# Nanobody designs against an Entomospira flagellar FlbD family protein

Target, a flagellar FlbD family protein from Entomospira: MIKLTLQGKLKKEFYLNPHMIESIDATGSDVVIQLLSGKSIMVSEDVEAIQMSIIAYRKEIGCFKNEE

Starting nanobody, numbered sequentially along the chain: EVQLQASGGGLVQAGGSLRLSCAASGRSISNYLMAWFRQAPGKEREFVTAITASGGRTSYTDSVKGRFTISRDNAKNTVYLEMNSLKPEDTAVYYCATLGFDSSSGTYRFTDQIYWGQGTQVTVSS

Here is the predicted structure of the unmutated complex.
């Protein structure tokens, strides 16, 4: 799980399974995580911070692998 | 599509240094998260280090932290790995790879899929 912060005044923290992420959209001023479920979550972290959190998670559970 | 070529490997004494280069062609890597992996004989490929597209954030596996430094030069379409205080345990084929794709629309896709090319052999003798 990675820890993220909902965009908004409350800055509520939550945990997300990064395997549920389809894409991350940063075209506007906000960062939107698109989930495989079809839901979208607006977060306060920038894209590179999210990428680093995902890499840290992958390091803890194992190496990155390319299916050949 | 992007083509990646790692180079700069060789034979070096323990405690020595090497600088690896990863030249990209076919596409700019300026919007890619880039990484180095390595594969020792008889072992699975393992993560070594990664750097974000801007170069502002890096990650290292514990065994290389403080000894290896990843950097990038987006103008030259190249990623580097500075390796210092090399140990025999660092002996492996080193690969550079892309771990994400930032489209011109600002959308990132992050999957387990890794794209890499030919690696470069690093051999550290005791």
């Amino acid at each position: 799980m990675i820890k993220l912060t909902l965009q908004g005044k409350l800055k509520k923290e939550f945990y997300l399974n990064p395997h549920m992420i389809e894409s991350i959209d940063a075209t506007g001023s906000d960062v939107v995580i698109q989930l495989l479920s079809g839901k979208s979550i607006m977060v306060s972290e920038d894209v590179e911070a999210i990428q680093m959190s995902i890499i840290a998670y992958r390091k803890e559970i194992g190496c990155f692998k390319n299916e050949e | 599509e992007v083509q990646l070529q790692a180079s700069g490997g060789g034979l070096v004494q323990a405690g020595g240094s090497l600088r690896l280069s990863c030249a990209a062609s076919g596409r700019s890597i300026s919007n890619y998260l880039m990484a180095w992996f390595r594969q020792a004989p008889g072992k699975e490929r393992e993560f070594v280090t990664a750097i974000t597209a801007s170069g502002g954030r890096t990650s290292y596996t514990d065994s290389v932290k403080g000894r290896f430094t990843i950097s990038r030069d987006n103008a030259k379409n190249t990623v580097y790995l500075e390796m210092n205080s090399l140990k025999p345990e660092d002996t492996a084929v080193y690969y550079c790879a892309t771990l994400g794709f930032d489209s011109s629309s600002g959308t990132y896709r992050f999957t387990d899929q890794i794209y890499w090319g030919q690696g470069t052999q690093v051999t550290v003798s005791s």

All structures and effects on binding described here are computed predictions, not laboratory measurements.

1. The CDR3 swaps R109F, T111P and D112A leave predicted affinity about the same. The nanobody cannot be placed reliably on the target with or without them, so there are no contacts to compare. The starting nanobody remains the parent sequence.

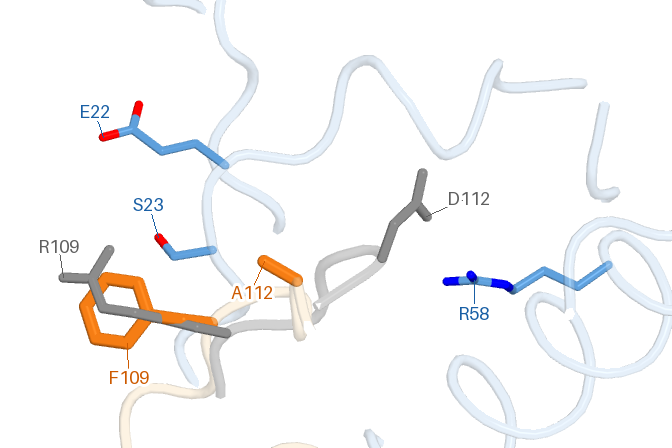
R109F and D112A near target Glu22, Ser23 and Arg58, with old side chains gray, new ones orange and target residues blue. Only one of the repeated predictions is pictured each time, with dashes for its possible hydrogen bonds; the text follows the consensus of the predictions, so the two can differ.

2. With L33I in CDR1, R57K in CDR2 and R109F in CDR3, predicted affinity is higher. The nanobody now takes a defined position. Its Ile33 rests on Gln51, Ile54 and Ile55 of a target helix, a largely nonpolar patch that plausibly suits a branched hydrocarbon. Binder Lys57 lies against target Glu48 and Met52, with a backbone hydrogen bond to the glutamate, and Phe109 meets target Glu22. No single swap can be credited, and all three enter the parent sequence.

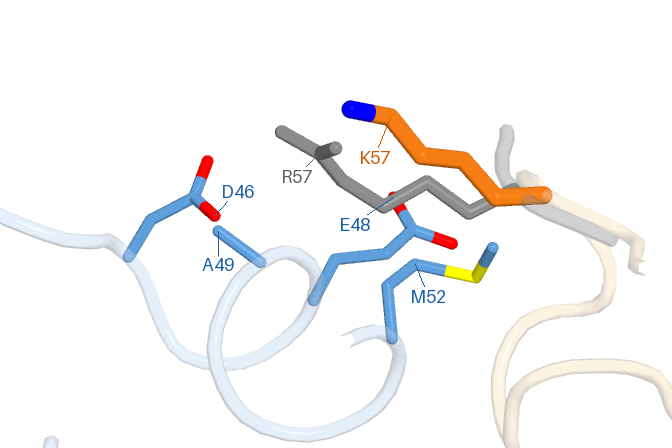
R57K beside target Asp46, Glu48, Ala49 and Met52.

3. Y108M in CDR3 makes little difference to predicted binding and is not kept. Methionine loses the tyrosine's packing on target Ile24, and binder Leu99 and Phe110 lose contact with target Arg58 and His19, respectively. It still touches target Val47 and keeps the main-chain hydrogen bond to Ile24, which may explain the tolerance.

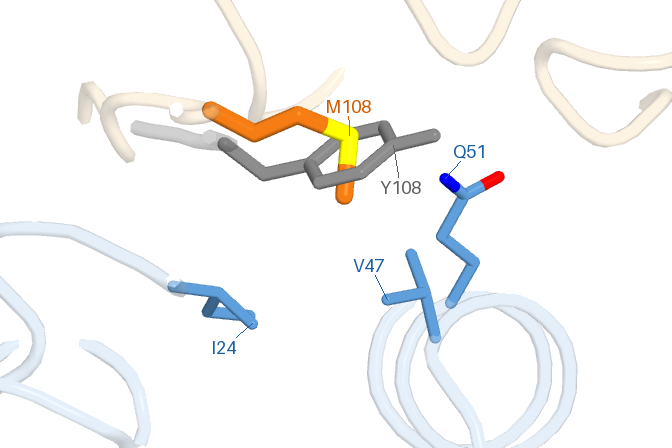
Y108M with target Ile24, Val47 and Gln51.

4. Predicted affinity is essentially unchanged by D112E in CDR3. The longer acid gives up a hydrogen bond to target His19, but still lies against it and keeps a backbone hydrogen bond to target Arg58. The lost bond therefore seems to matter little. The parent sequence stands.

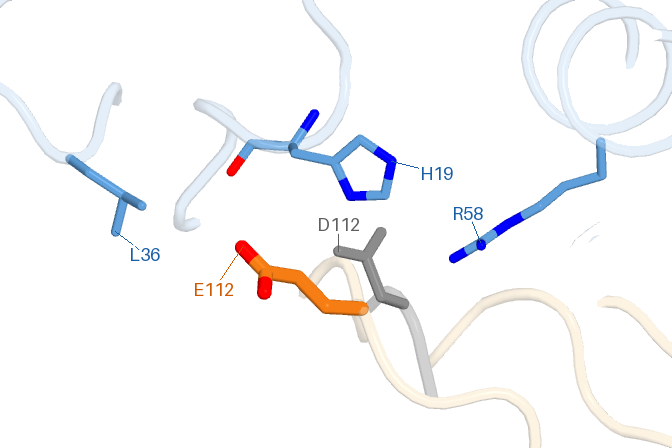
D112E with target His19, Leu36 and Arg58.

5. I114L in CDR3 is predicted to improve binding greatly. Isoleucine touches only target Arg58, whereas leucine also reaches Cys63 and Glu67. In the nanobody framework, Phe37, Arg45 and Trp116 gain contacts with target Gly62, Glu68 and Cys63, respectively, although binder Lys57 loses its backbone bond to target Glu48. Moving the side chain's branch away from the backbone may let this end of the target settle against the framework. The swap joins the parent sequence.

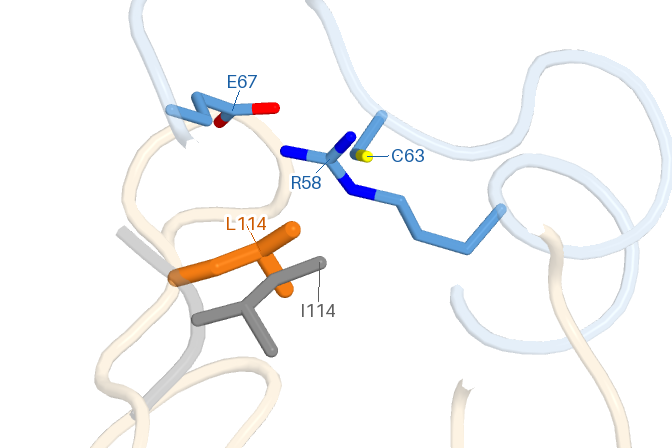
I114L with target Arg58, Cys63 and Glu67.

6. Together, the CDR3 swaps T111N, D112A and L114D are predicted to impair binding. Asp114 forms a salt bridge with target Arg58, but the leucine's packing and the framework contacts gained in design 5 disappear. Ala112 only grazes target His19, without the aspartate's hydrogen bond, and neither residue at binder position 111 holds a lasting contact. The new charge pair apparently cannot offset these losses, and the design is dropped.

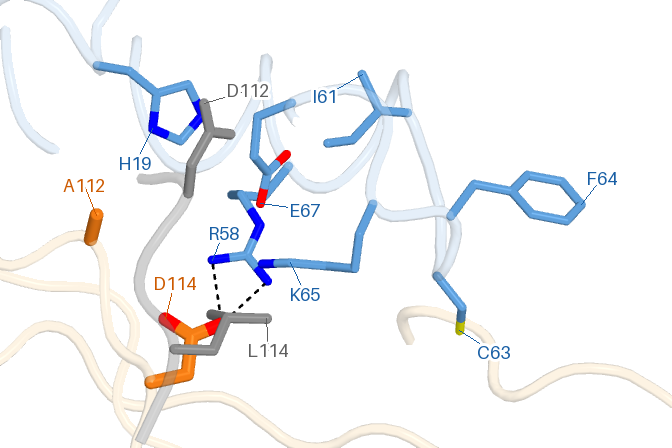
L114D and D112A amid target residues including His19, Arg58, Cys63 and Glu67.

7. Combining T58Y in CDR2 with D112A and Q113R in CDR3 gives higher predicted affinity. Ala112 loses the hydrogen bond to target His19 but nestles against target Pro18, His19 and Tyr57, while its backbone bonds to target Pro18 and Arg58. Binder positions 58 and 113 only skim the surface, before and after. Phe110 gains target Ile24 and Gln51, while Leu114 loses target Cys63 and Glu67. The small alanine may let the loop approach more closely, but it brings no such fit in designs 1 and 6, so context seems to matter. All three swaps pass into the parent sequence.

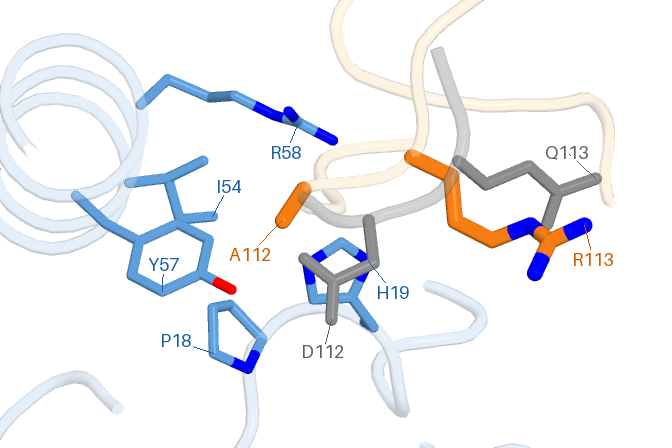
D112A and Q113R near target Pro18, His19, Tyr57 and Arg58, with the old binder overlaid on the new pose.

8. Predicted affinity is much lower with I33L, S59A and F101W, one swap in each CDR. Leu33 keeps target Gln51 and Ile55 but loses Ile54. Binder position 59 stays marginal, and position 101 has no stable contact in either form. The nanobody shifts, and its framework loses packing on target Cys63 and the hydrogen bond from Gln39 to target Glu68. The responsible swap cannot be singled out, and none is kept.

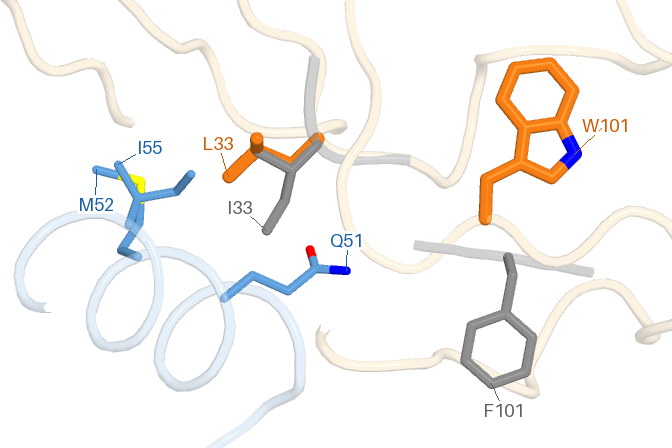
I33L and F101W with target Gln51, Met52 and Ile55, the old binder overlaid on the new pose.

9. K57Q in CDR2, with S103T and T111D in CDR3, is predicted to impair binding severely. Gln57 preserves the lysine's contacts, but Thr103 loses the serine's hydrogen bond to target Glu22, and Asp111 leaves target Ile21. A carboxylate may be unwelcome beside that nonpolar residue. The pose also moves, breaking the same framework contacts as in design 8. The parent sequence is retained.

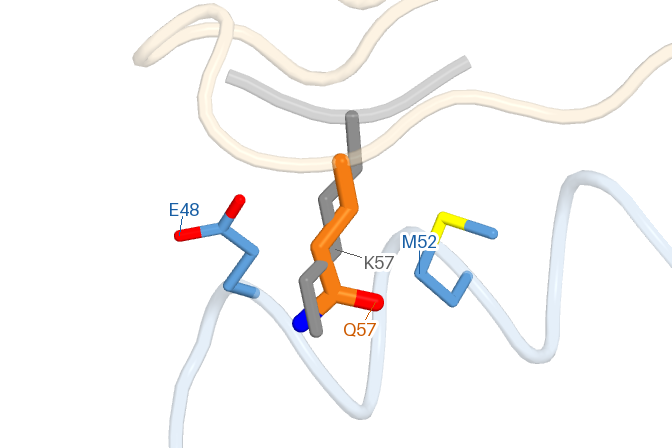
K57Q beside target Glu48 and Met52.

10. The design carrying K57Y in CDR2 and Y108R and T111P in CDR3 has far lower predicted affinity. Binder Tyr57 adds a hydrogen bond to target Asp46, and Arg108 forms a salt bridge with target Asp25. However, position 108 loses its main-chain bond to target Ile24 and its packing on Ala26 and Val47, while Pro111 only brushes target Ile21 and Glu22. The nanobody shifts, and the new polar contacts seem a poor exchange for the original CDR3 fit. The swaps are discarded.

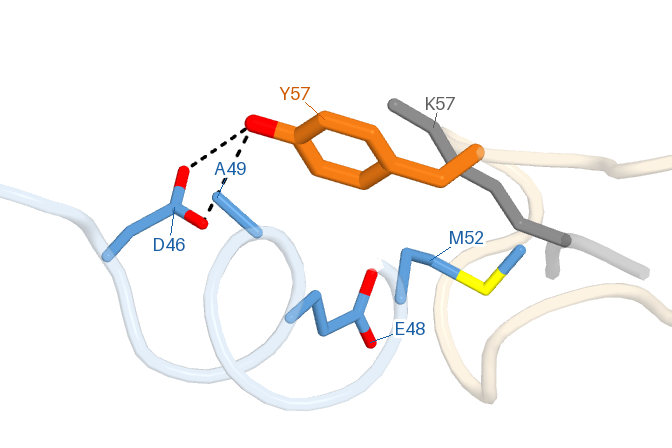
K57Y with target Asp46, Glu48, Ala49 and Met52.

11. A50P, G56L and K57R, all in CDR2, lower predicted affinity sharply and are not kept. In the parent sequence, Ala50 sits on target Ile55, Gly56 skims target Glu48, and Lys57 lies along target Glu48 and Met52. The new design has no reliable placement, so contacts cannot explain the result. Adding proline or removing glycine could strain the backbone.

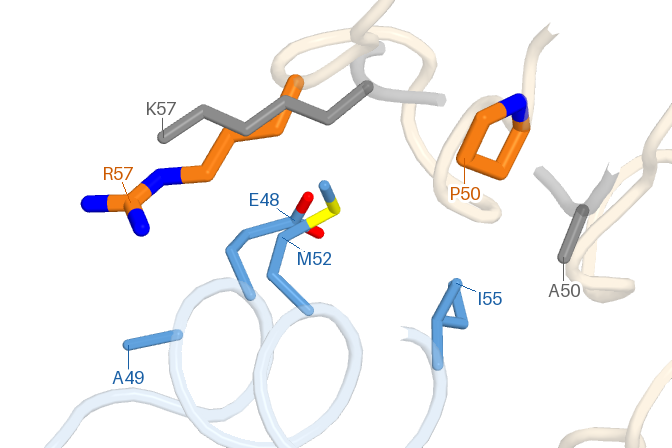
K57R and A50P with target Glu48, Ala49, Met52 and Ile55.

12. With S59Y in CDR2 and S103Q and L114N in CDR3, predicted affinity is much lower. The swaps replace a peripheral serine, the serine bonded to target Glu22 and the leucine resting on target Arg58. No dependable pose emerges, leaving the cause uncertain, and the parent sequence stays.

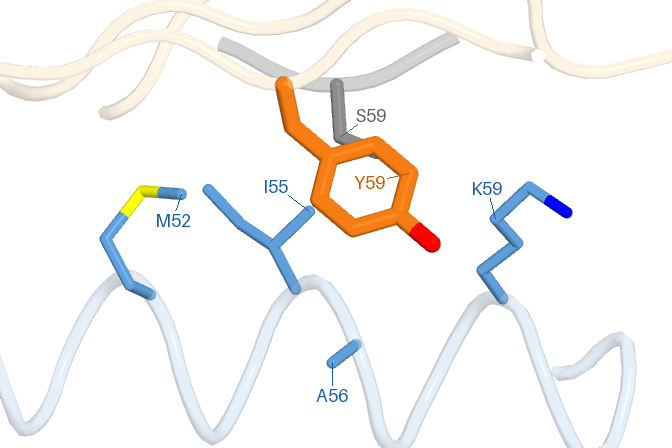
S59Y near target Met52, Ile55, Ala56 and Lys59.

13. A53Y and S54T in CDR2, plus F101W in CDR3, are predicted to impair binding strongly. Tyr53 keeps a backbone bond to target Gln51 and adds packing there, Thr54 still bonds to target Glu48, and Trp101 finds no lasting partner. These local contacts do not explain the drop. Changes in CDR3 may contribute, since Phe110 rearranges its contacts and Ala112 loses its main-chain bond to target Pro18. The design is set aside.

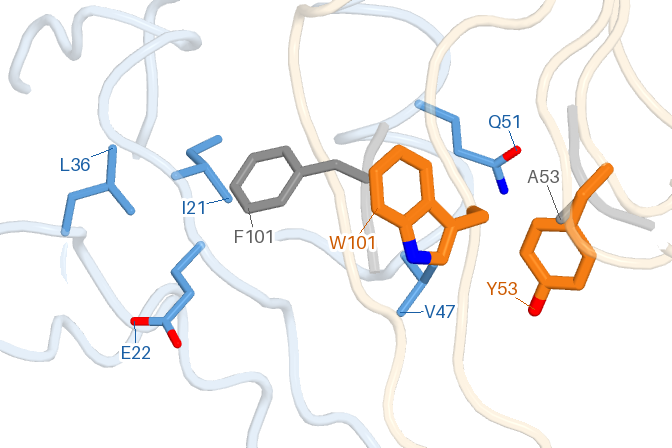
A53Y and F101W with target Ile21, Glu22, Leu36, Val47 and Gln51.

14. F109Q in CDR3 leaves predicted affinity about level. The phenylalanine makes only glancing contact with target Glu22 in the parent sequence, and glutamine makes no persistent contact, so the ring appears dispensable in this pose. The swap is not adopted.

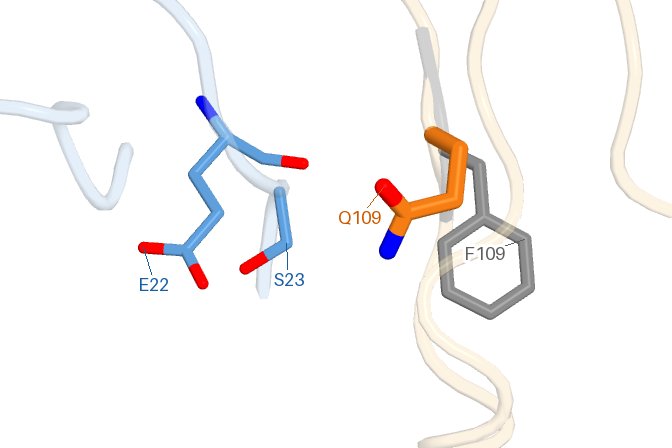
F109Q beside target Glu22 and Ser23.

15. Predicted binding hardly changes with A112V in CDR3. Valine keeps the packing on target Pro18, His19 and Tyr57 and the backbone bond to Arg58, but loses the main-chain bond to Pro18. That bond alone thus seems inessential, and is unlikely to account for design 13 by itself. The parent sequence keeps alanine.

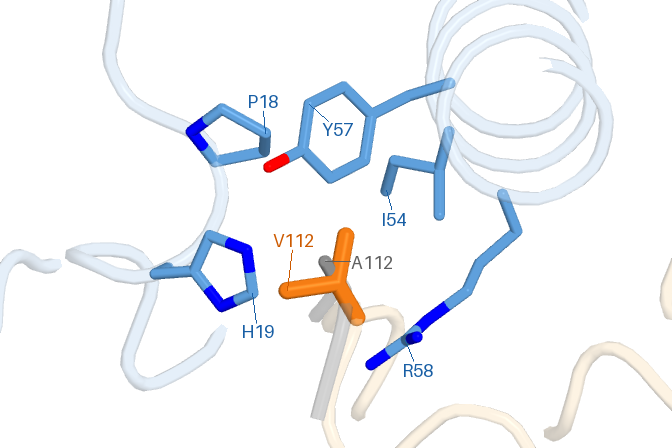
A112V with target Pro18, His19, Ile54, Tyr57 and Arg58.

16. A50S in CDR2, with L99V and A112V in CDR3, gives far lower predicted affinity and is rejected. The nanobody can no longer be positioned with confidence. Because A112V alone is tolerated, suspicion falls on replacing Ala50, which contacts target Ile55, or Leu99, which contacts target Arg58, though a combined effect is possible.

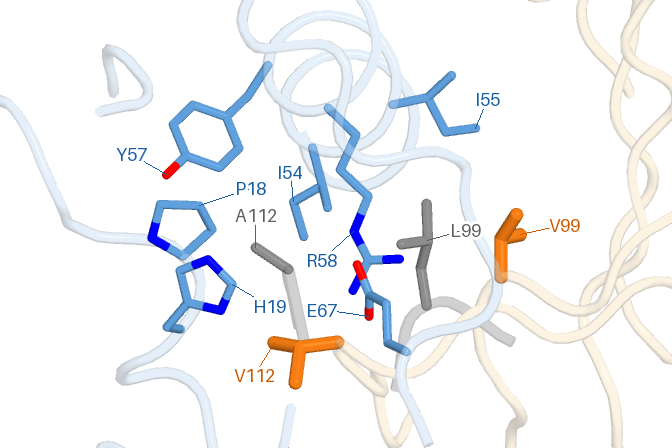
A112V and L99V amid target residues including Pro18, His19, Ile55 and Arg58.

Design 7 is the best overall, carrying L33I, R57K, T58Y, R109F, D112A, Q113R and I114L. Its predicted affinity is far higher than the starting nanobody's, and its interface is modelled with moderate confidence.

Final sequence: EVQLQASGGGLVQAGGSLRLSCAASGRSISNYIMAWFRQAPGKEREFVTAITASGGKYSYTDSVKGRFTISRDNAKNTVYLEMNSLKPEDTAVYYCATLGFDSSSGTYFFTARLYWGQGTQVTVSS

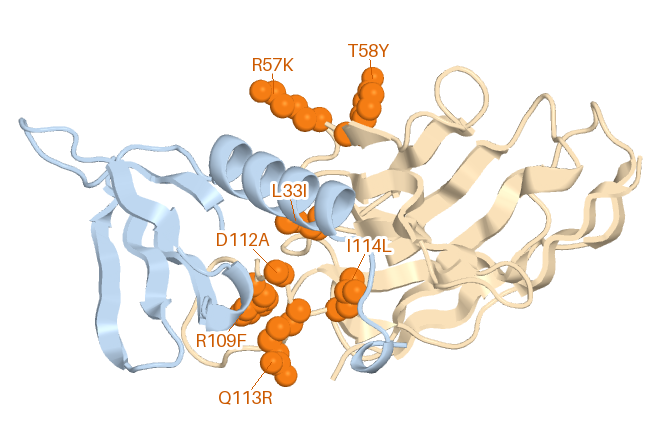
The final complex, with the target pale blue, the binder pale orange and side chains that differ from the start as orange spheres.

The predictions favor a binder that covers the target helix from Val47 to Lys59 with compact nonpolar side chains, here Ile33, Ala50 and Leu99, while Thr52 and Ser54 offer hydrogen bonds to target Glu48. In CDR3, they favor main-chain pairing of Thr107 and Tyr108 with target Ile24, bulky hydrophobic residues at 108 and 110 over target Val47, and Ser103 bonded to target Glu22. Alanine or valine fits at binder position 112. Leucine at 114 is the only gain traced to a single swap, and it comes with framework packing on the target's C-terminal end.

The predictions disfavor designs that put polar residues at binder position 114, replace Ala50 or Ser103, or add tryptophan at 101, although each warning rests on combined swaps. They also argue against trading nonpolar packing or main-chain pairing for a new salt bridge.